User: The target is an MPN domain-containing protein: MKRIRQSHIEEMIDHAKEHDPNECCGILAGTGEDITHLYRVKNSTPSPFRYVMDPKEQLEVMKNAEEKGLELICFYHSHPHTPAFPSDTDIRMAVESGWVDFGYALVSLEEKGKPTVNFFMIDSEGAVIPEDYAVV
The starting design is a 71-residue minibinder: SDEENRATVRALIREGRRRGAELTPEESDAIEEYFVELLRAADTEAERQVVLFRLRQVLVHVAIVSEERRQ

Structure prediction before any mutation:
Amino acid sequence: MKRIRQSHIEEMIDHAKEHDPNECCGILAGTGEDITHLYRVKNSTPSPFRYVMDPKEQLEVMKNAEEKGLELICFYHSHPHTPAFPSDTDIRMAVESGWVDFGYALVSLEEKGKPTVNFFMIDSEGAVIPEDYAVV
Amino acid sequence: SDEENRATVRALIREGRRRGAELTPEESDAIEEYFVELLRAADTEAERQVVLFRLRQVLVHVAIVSEERRQ
């Protein structure tokens, strides 16, 4: 069971609120099943890959994590107007790019006074598997 | 090498086009140069794979947007 600090859940929500009504994204890192670091990542701005996690920043995050002996555990992004569940587009992006069997966290601001964070894995066939992270 | 990196990026762009990514020559060139530079900066096989997975995600995204424009 993966473990995440309450402070990181709060940081993902704060990040989403700062970008509302636009999506935000980022990376959760740690050792084994312990998430100990959160990296905010910008969505790419150059066309034609606007709204995809910025590839240069993702590489920089990976290098920083490696220097600290960490590995990437989970991606997160926000849904300003939809539930904390992967959309058909999210699923297609994961499956068709091959980034499957990996952690995904969705932050929903659909109800602005009641932010929601849910965790999933997406398998190679596009099945969305809910995951229970332990909050520590 | 740069030559191998460029060949890899070009192959993925061709595959993305076959899957419906509509790219202008300018967009294709920009993606190629951007990802060749990132591959040059990747020091490990794991970093290289992250860069290539993200390139595939970019191309899937372009394909989705291209499909939406047609409808």
Where do they meet?

Model: The binder's second helix and the following loop lie against target Pro55, Lys56, Leu59 and Lys63. Its third helix runs from target Met62 and Glu66, past Trp99, to Met93 and Arg92. All structures and outcomes here are computed, and none is measured. Each candidate is compared with the parent, the best design so far.

User: Weaker or stronger: the binder with E47I?

Model: Much weaker, by prediction. Binder Glu47, in the third helix, forms a salt bridge with target Lys63, though it sits near the like-charged Glu66. Isoleucine keeps the packing but cannot pair with lysine. That loss probably outweighs a new hydrogen bond from binder Thr44 to target Glu66.

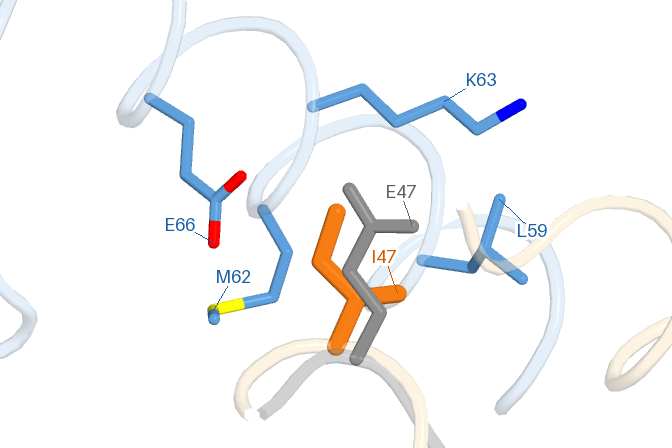
E47I, with the old side chain gray, the new one orange, and target Leu59, Met62, Lys63 and Glu66 blue. In every panel, a dashed line is a polar contact in that particular model; the text counts only contacts that most of the models share.

User: How would E27D + I31F + R56K change engagement with the target?

Model: It weakens predicted engagement. Binder positions 27 and 31, in the second helix, make no lasting contact before or after, and Lys56 rests on target Ser97 as arginine does. Binder His61 and Ile64 lose their packing against target Met93, but no single swap can be blamed.

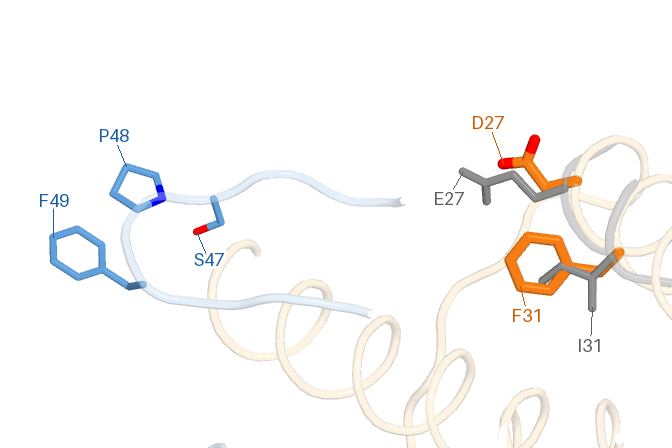
I31F and E27D, shown with target Ser47, Pro48 and Phe49.

User: In the model, does E27R + T44N + E67Y tighten or loosen the complex?

Model: It loosens the modelled complex greatly, and the binder sits differently. Binder Tyr67 gives up glutamate's salt bridge to target Arg92, loop residue 44 stops grazing target Glu66, and Arg27 only brushes the target around Gly98. The lost charge pair is a plausible contributor.

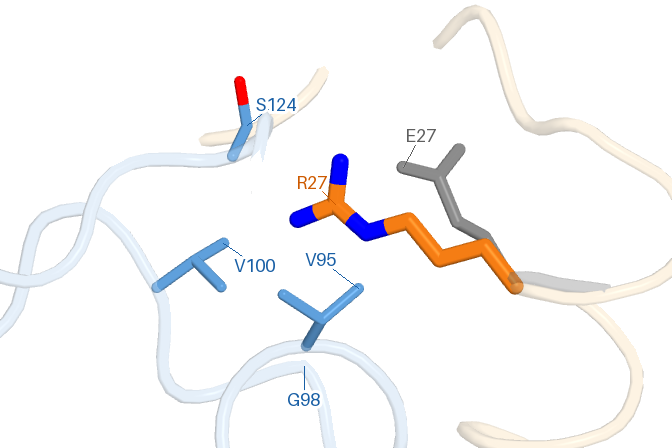
E27R, with the old binder laid onto the new pose, near target Val95, Gly98, Val100 and Ser124.

User: After I31M + F53L + R54K, does the binder bind more or less avidly?

Model: Apparently neither; predicted binding is about the same, so the parent stays. Binder Leu53 covers target Gly98 and Trp99 as phenylalanine does, and Lys54 preserves arginine's hydrogen bond to target Gln58. Binder Met31 and Phe35 pick up target Phe49, without net benefit.

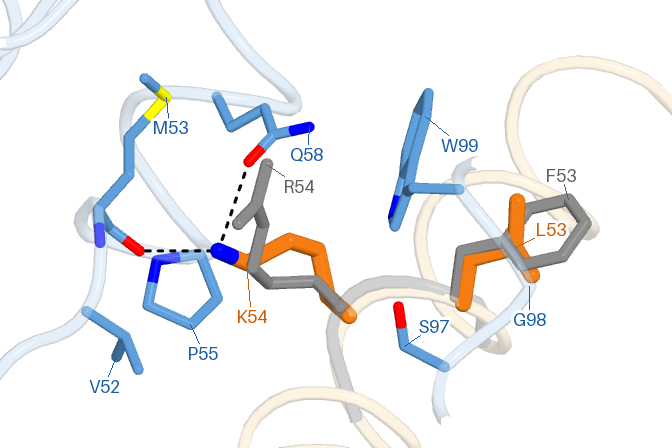
R54K and F53L, with target Met53, Pro55, Gln58, Gly98 and Trp99.

User: Is the binder weaker or stronger with R54Y?

Model: Weaker, the prediction says. Tyrosine still touches target Pro55 and Gln58, but leaves target Met53 and bonds to Gln58's backbone instead of its side chain. Farther along, binder His61 and Ile64 come off target Met93. Perhaps the rigid ring disturbs how the third helix settles.

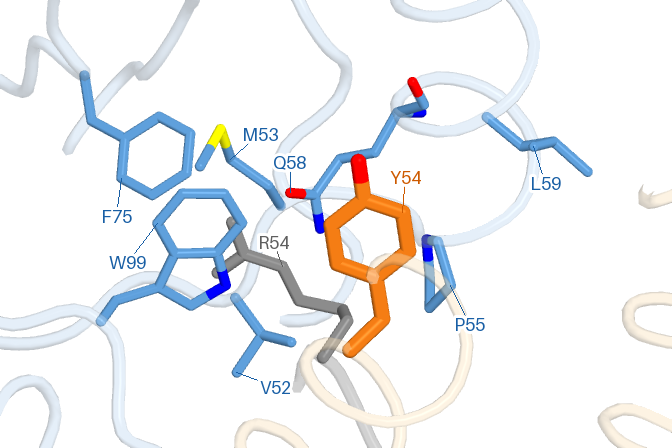
R54Y, among target Met53, Pro55, Gln58 and Leu59.

User: What would I64Q do to engagement?

Model: It sharply weakens computed engagement. Binder Ile64, late in the third helix, nestles against target Arg92 and Met93. Glutamine trades that for a hydrogen bond to target Thr89, apparently poor compensation for nonpolar packing against methionine and arginine's hydrocarbon stem.

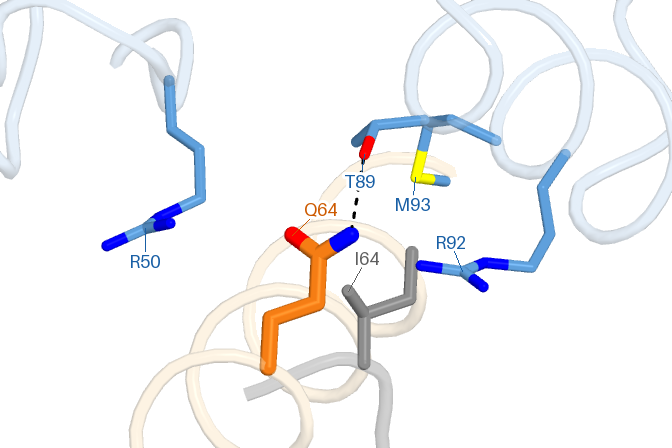
I64Q, with target Arg50, Thr89, Arg92 and Met93.

User: Does E27R + L38M + E67G tighten or loosen the complex?

Model: It loosens the modelled complex considerably. Binder Met38 retains leucine's contacts, and position 27 remains unengaged. Gly67 loses the salt bridge to target Arg92, and binder Tyr34 loses its bond to the target's Lys56 backbone. Glycine may also destabilize the helix, though its effect is not isolated.

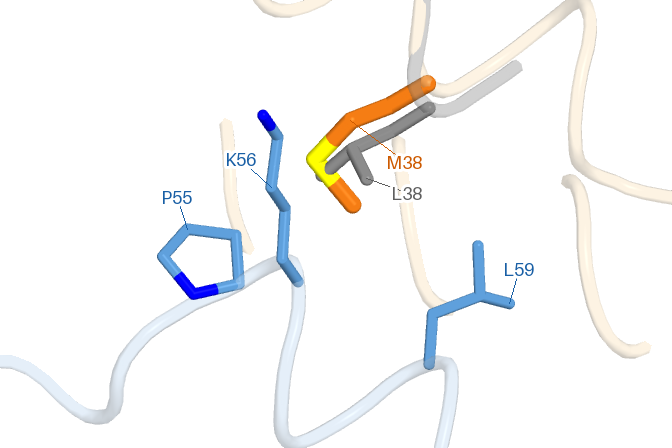
L38M, beside target Pro55, Lys56 and Leu59.

User: After L38Y + A42W + A63L, is binding more or less avid?

Model: Far less avid, the model suggests. In the parent, Leu38 lies against target Pro55, Lys56 and Leu59, while both alanines skim the surface. Every swap adds bulk, so crowding is possible, but the candidate cannot be placed reliably enough to tell.

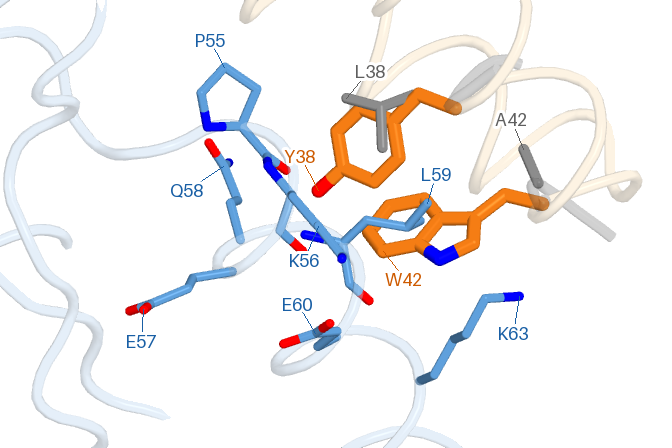
L38Y and A42W, laid onto the parent's pose, with target Pro55, Lys56, Leu59 and Lys63.

User: Weaker or stronger with D43E + F53I + R54Q?

Model: Neither, by prediction, and the swaps are not kept. In the binder's loop, Glu43 maintains the salt bridge to target Lys63. Binder Ile53 still meets target Trp99, while Gln54 bonds to the target's Pro55 backbone in place of Gln58. Arginine seems dispensable there.

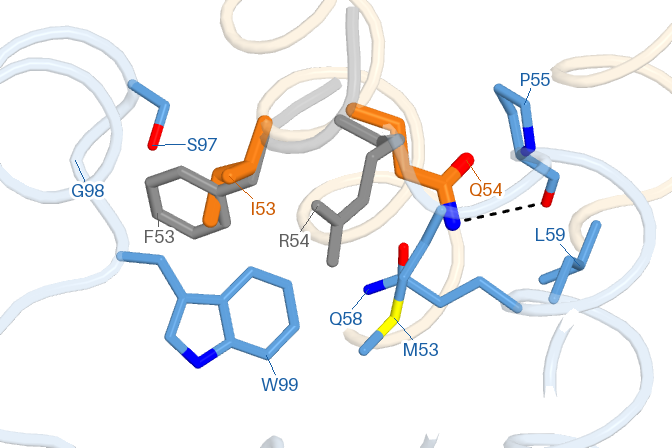
R54Q and F53I, with target Pro55, Gln58, Ser97 and Trp99.

User: How would E27R + L38T + I64S change engagement?

Model: It weakens predicted engagement severely, leaving no trustworthy placement. Binder Leu38 and Ile64 normally cover the target's Pro55 and Met93 patches, respectively. Smaller, polar replacements plausibly undermine both, though the swaps' effects cannot be separated.

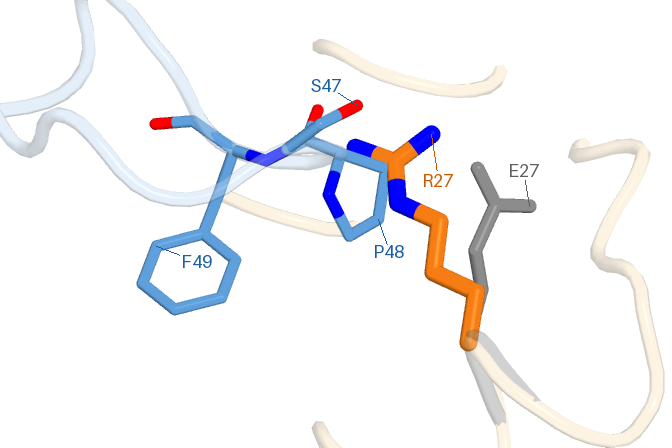
E27R, laid onto the parent's pose, with target Ser47, Pro48 and Phe49.

User: In the model, does Q57W tighten or loosen the complex?

Model: It tightens the modelled complex, and this candidate becomes the parent. Binder Gln57, midway along the third helix, hydrogen-bonds to target Ser97 and the Met93 backbone. Tryptophan surrenders those bonds but still touches both residues and reaches target Tyr51 and Tyr104. Its broad ring probably fills this partly aromatic site better. Binder Thr44 also gains a hydrogen bond to target Glu66.

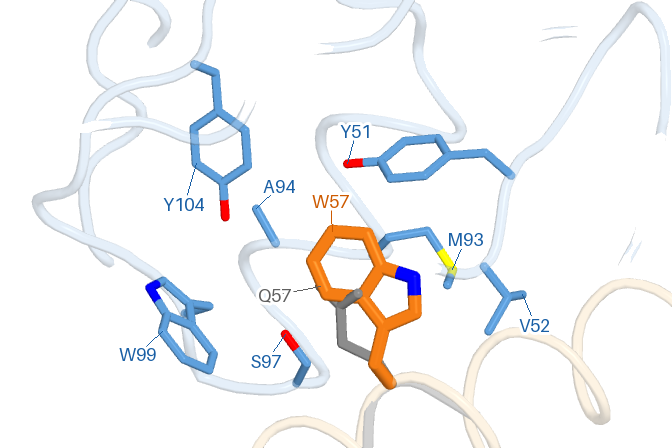
Q57W, among target Tyr51, Met93, Ser97 and Tyr104.

User: After F53N, does this parent bind more or less avidly?

Model: Much less avidly, by prediction. Asparagine still touches target Trp99 but no longer covers Gly98. Binder Trp57 also loses target Tyr104, and Thr44 its bond to target Glu66. Since leucine and isoleucine are tolerated in earlier combinations, position 53 seems to need hydrophobicity more than a ring.

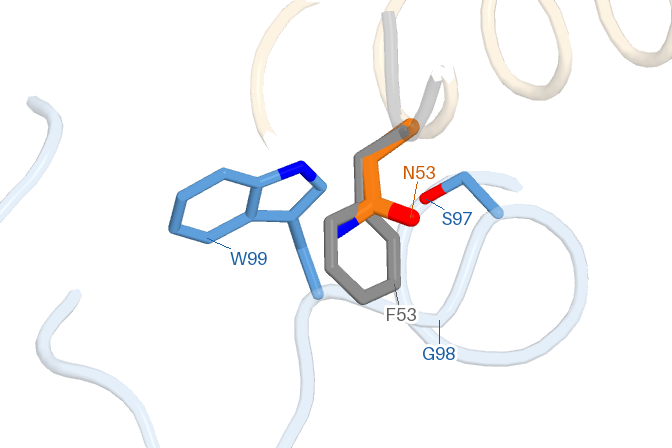
F53N, beside target Ser97, Gly98 and Trp99.

User: Weaker or stronger: the binder with F35N?

Model: Weaker, as computed. Binder Phe35, in the second helix, leans on target Pro55, whereas asparagine finds no stable partner. Hydrogen bonds from binder Tyr34 and Arg54 also disappear, despite some new packing elsewhere. An aromatic face against proline likely helps seat this helix.

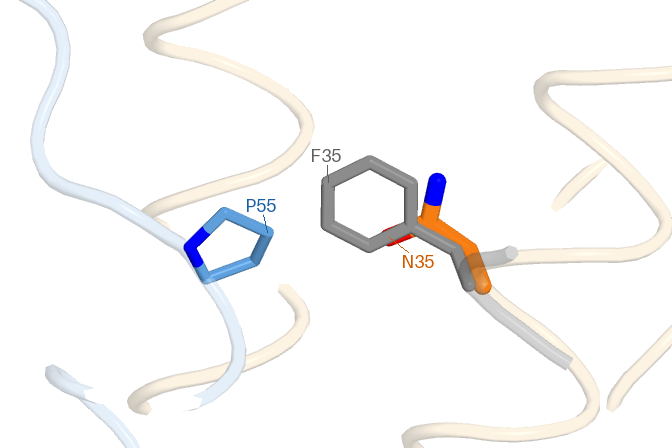
F35N, with target Pro55.

User: How would E47D + R56E + I64A affect engagement?

Model: It greatly weakens predicted engagement, and the binder's position becomes uncertain. Judging from the parent, Asp47 shortens the reach toward target Lys63, Glu56 brings negative charge near target Glu96, and Ala64 removes bulk from target Met93. Any of these could contribute.

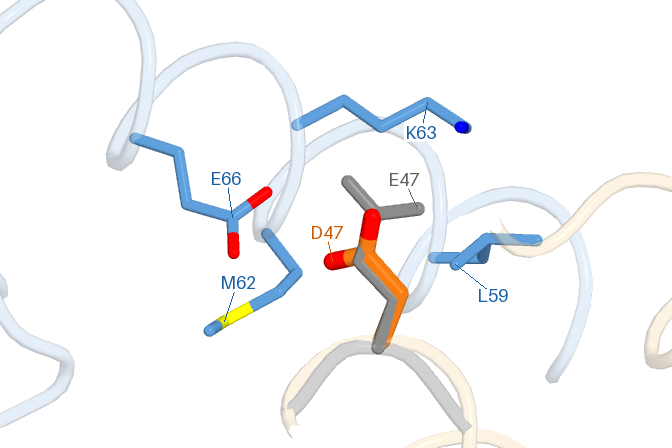
E47D, laid onto the parent's pose, with target Leu59, Met62, Lys63 and Glu66.

User: Does W57R tighten or loosen the complex?

Model: It loosens the modelled complex markedly. Arginine keeps target Met93 and Ser97 but misses Tyr51 and Tyr104. Other contacts rearrange, and a salt bridge from binder Glu68 to target Arg50 is lost. A flexible, charged chain appears a poor substitute for the large ring.

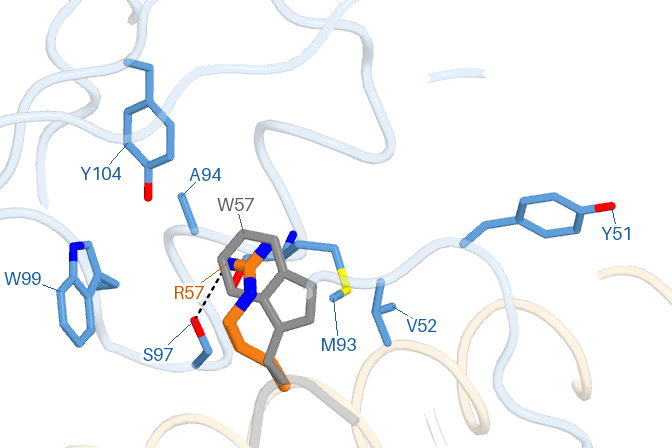
W57R, among target Tyr51, Met93, Ser97 and Tyr104.

User: After E47Q + R54S + L55F, is binding more or less avid?

Model: More avid, by prediction, making this the new parent. Binder Gln47 hydrogen-bonds to both target Lys63 and Glu66, plausibly keeping a polar link while relieving charge repulsion. Binder Ser54 retains only target Pro55, and position 55 stays unengaged. Binder Arg56 and Trp57 gain bonds to the backbones of target Glu96 and Tyr51, respectively, though Trp57 leaves target Tyr104. The gain belongs to the swaps together.

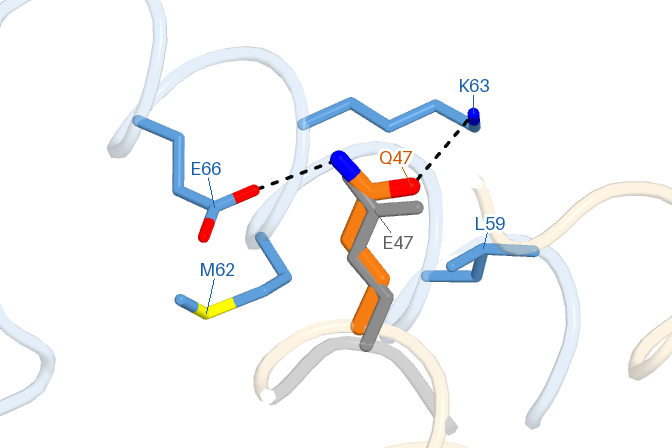
E47Q, with target Leu59, Met62, Lys63 and Glu66.

User: Weaker or stronger with R19W + Y34Q + E67D?

Model: Neither, in the model, so the parent stands. Binder Gln34 loses tyrosine's bond to the target's Lys56 backbone and only grazes Pro55. Binder Asp67 preserves the salt bridge to target Arg92, and position 19, in the first helix, remains peripheral. The contacts do not explain why losing tyrosine brings no net cost.

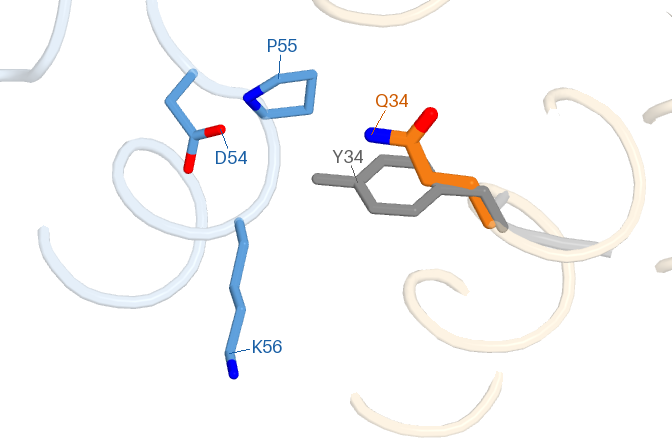
Y34Q, beside target Asp54, Pro55 and Lys56.

User: How would L38Y + F53W + E67D change engagement?

Model: It weakens predicted engagement. Binder Trp53 and Asp67 keep their predecessors' partners, but Tyr38 loses target Pro55, and binder Tyr34 loses its backbone partner, target Lys56. That suggests a poorer fit along the second helix, without proving which swap is responsible.

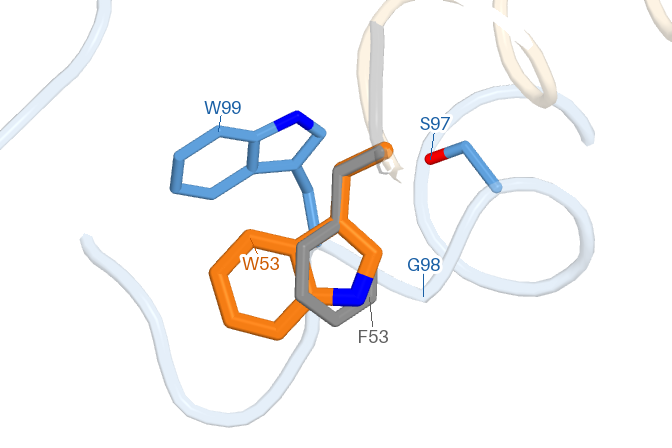
F53W, with target Ser97, Gly98 and Trp99.

User: Which design comes out best overall?

Model: The one carrying E47Q + R54S + L55F + Q57W. It is predicted to bind far better than the start, with a confidently modelled interface.
Its sequence is: SDEENRATVRALIREGRRRGAELTPEESDAIEEYFVELLRAADTEAQRQVVLFSFRWVLVHVAIVSEERRQ

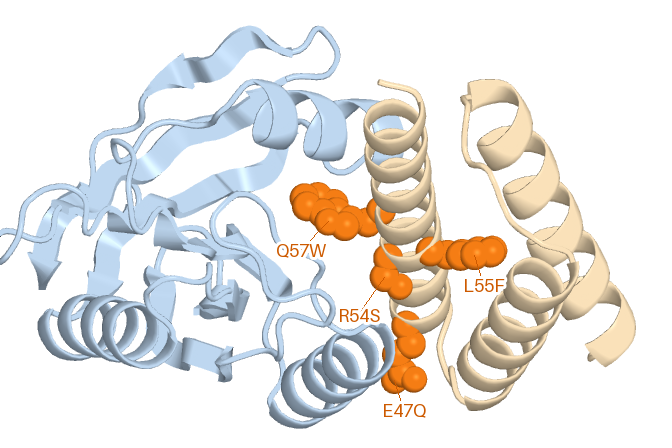
The whole final complex, with the target pale blue, the binder pale orange and side chains that differ from the start as orange spheres.

User: What does this target want from a binder?

Model: The predictions favor hydrophobic anchors along the binder's third helix: tryptophan at 57 against target Tyr51 and Met93, a nonpolar residue at 53 over target Trp99, and isoleucine at 64 against target Arg92 and Met93. On the second helix, they favor Phe35 and, less certainly, Leu38 around target Pro55.

Around those anchors, they favor matched polar partners: glutamine at binder 47 between target Lys63 and Glu66, an acid at 43 for target Lys63, and an acid at 67 for target Arg92. These preferences rest mostly on combined swaps, as does binder position 54's tolerance of lysine, glutamine or serine.

They disfavor asparagine at binder 35 or 53, glutamine at 64, arginine at 57, isoleucine at 47 and tyrosine at 54. In these models, a new hydrogen bond does not make up for a lost hydrophobic anchor, and packing alone does not replace a polar link.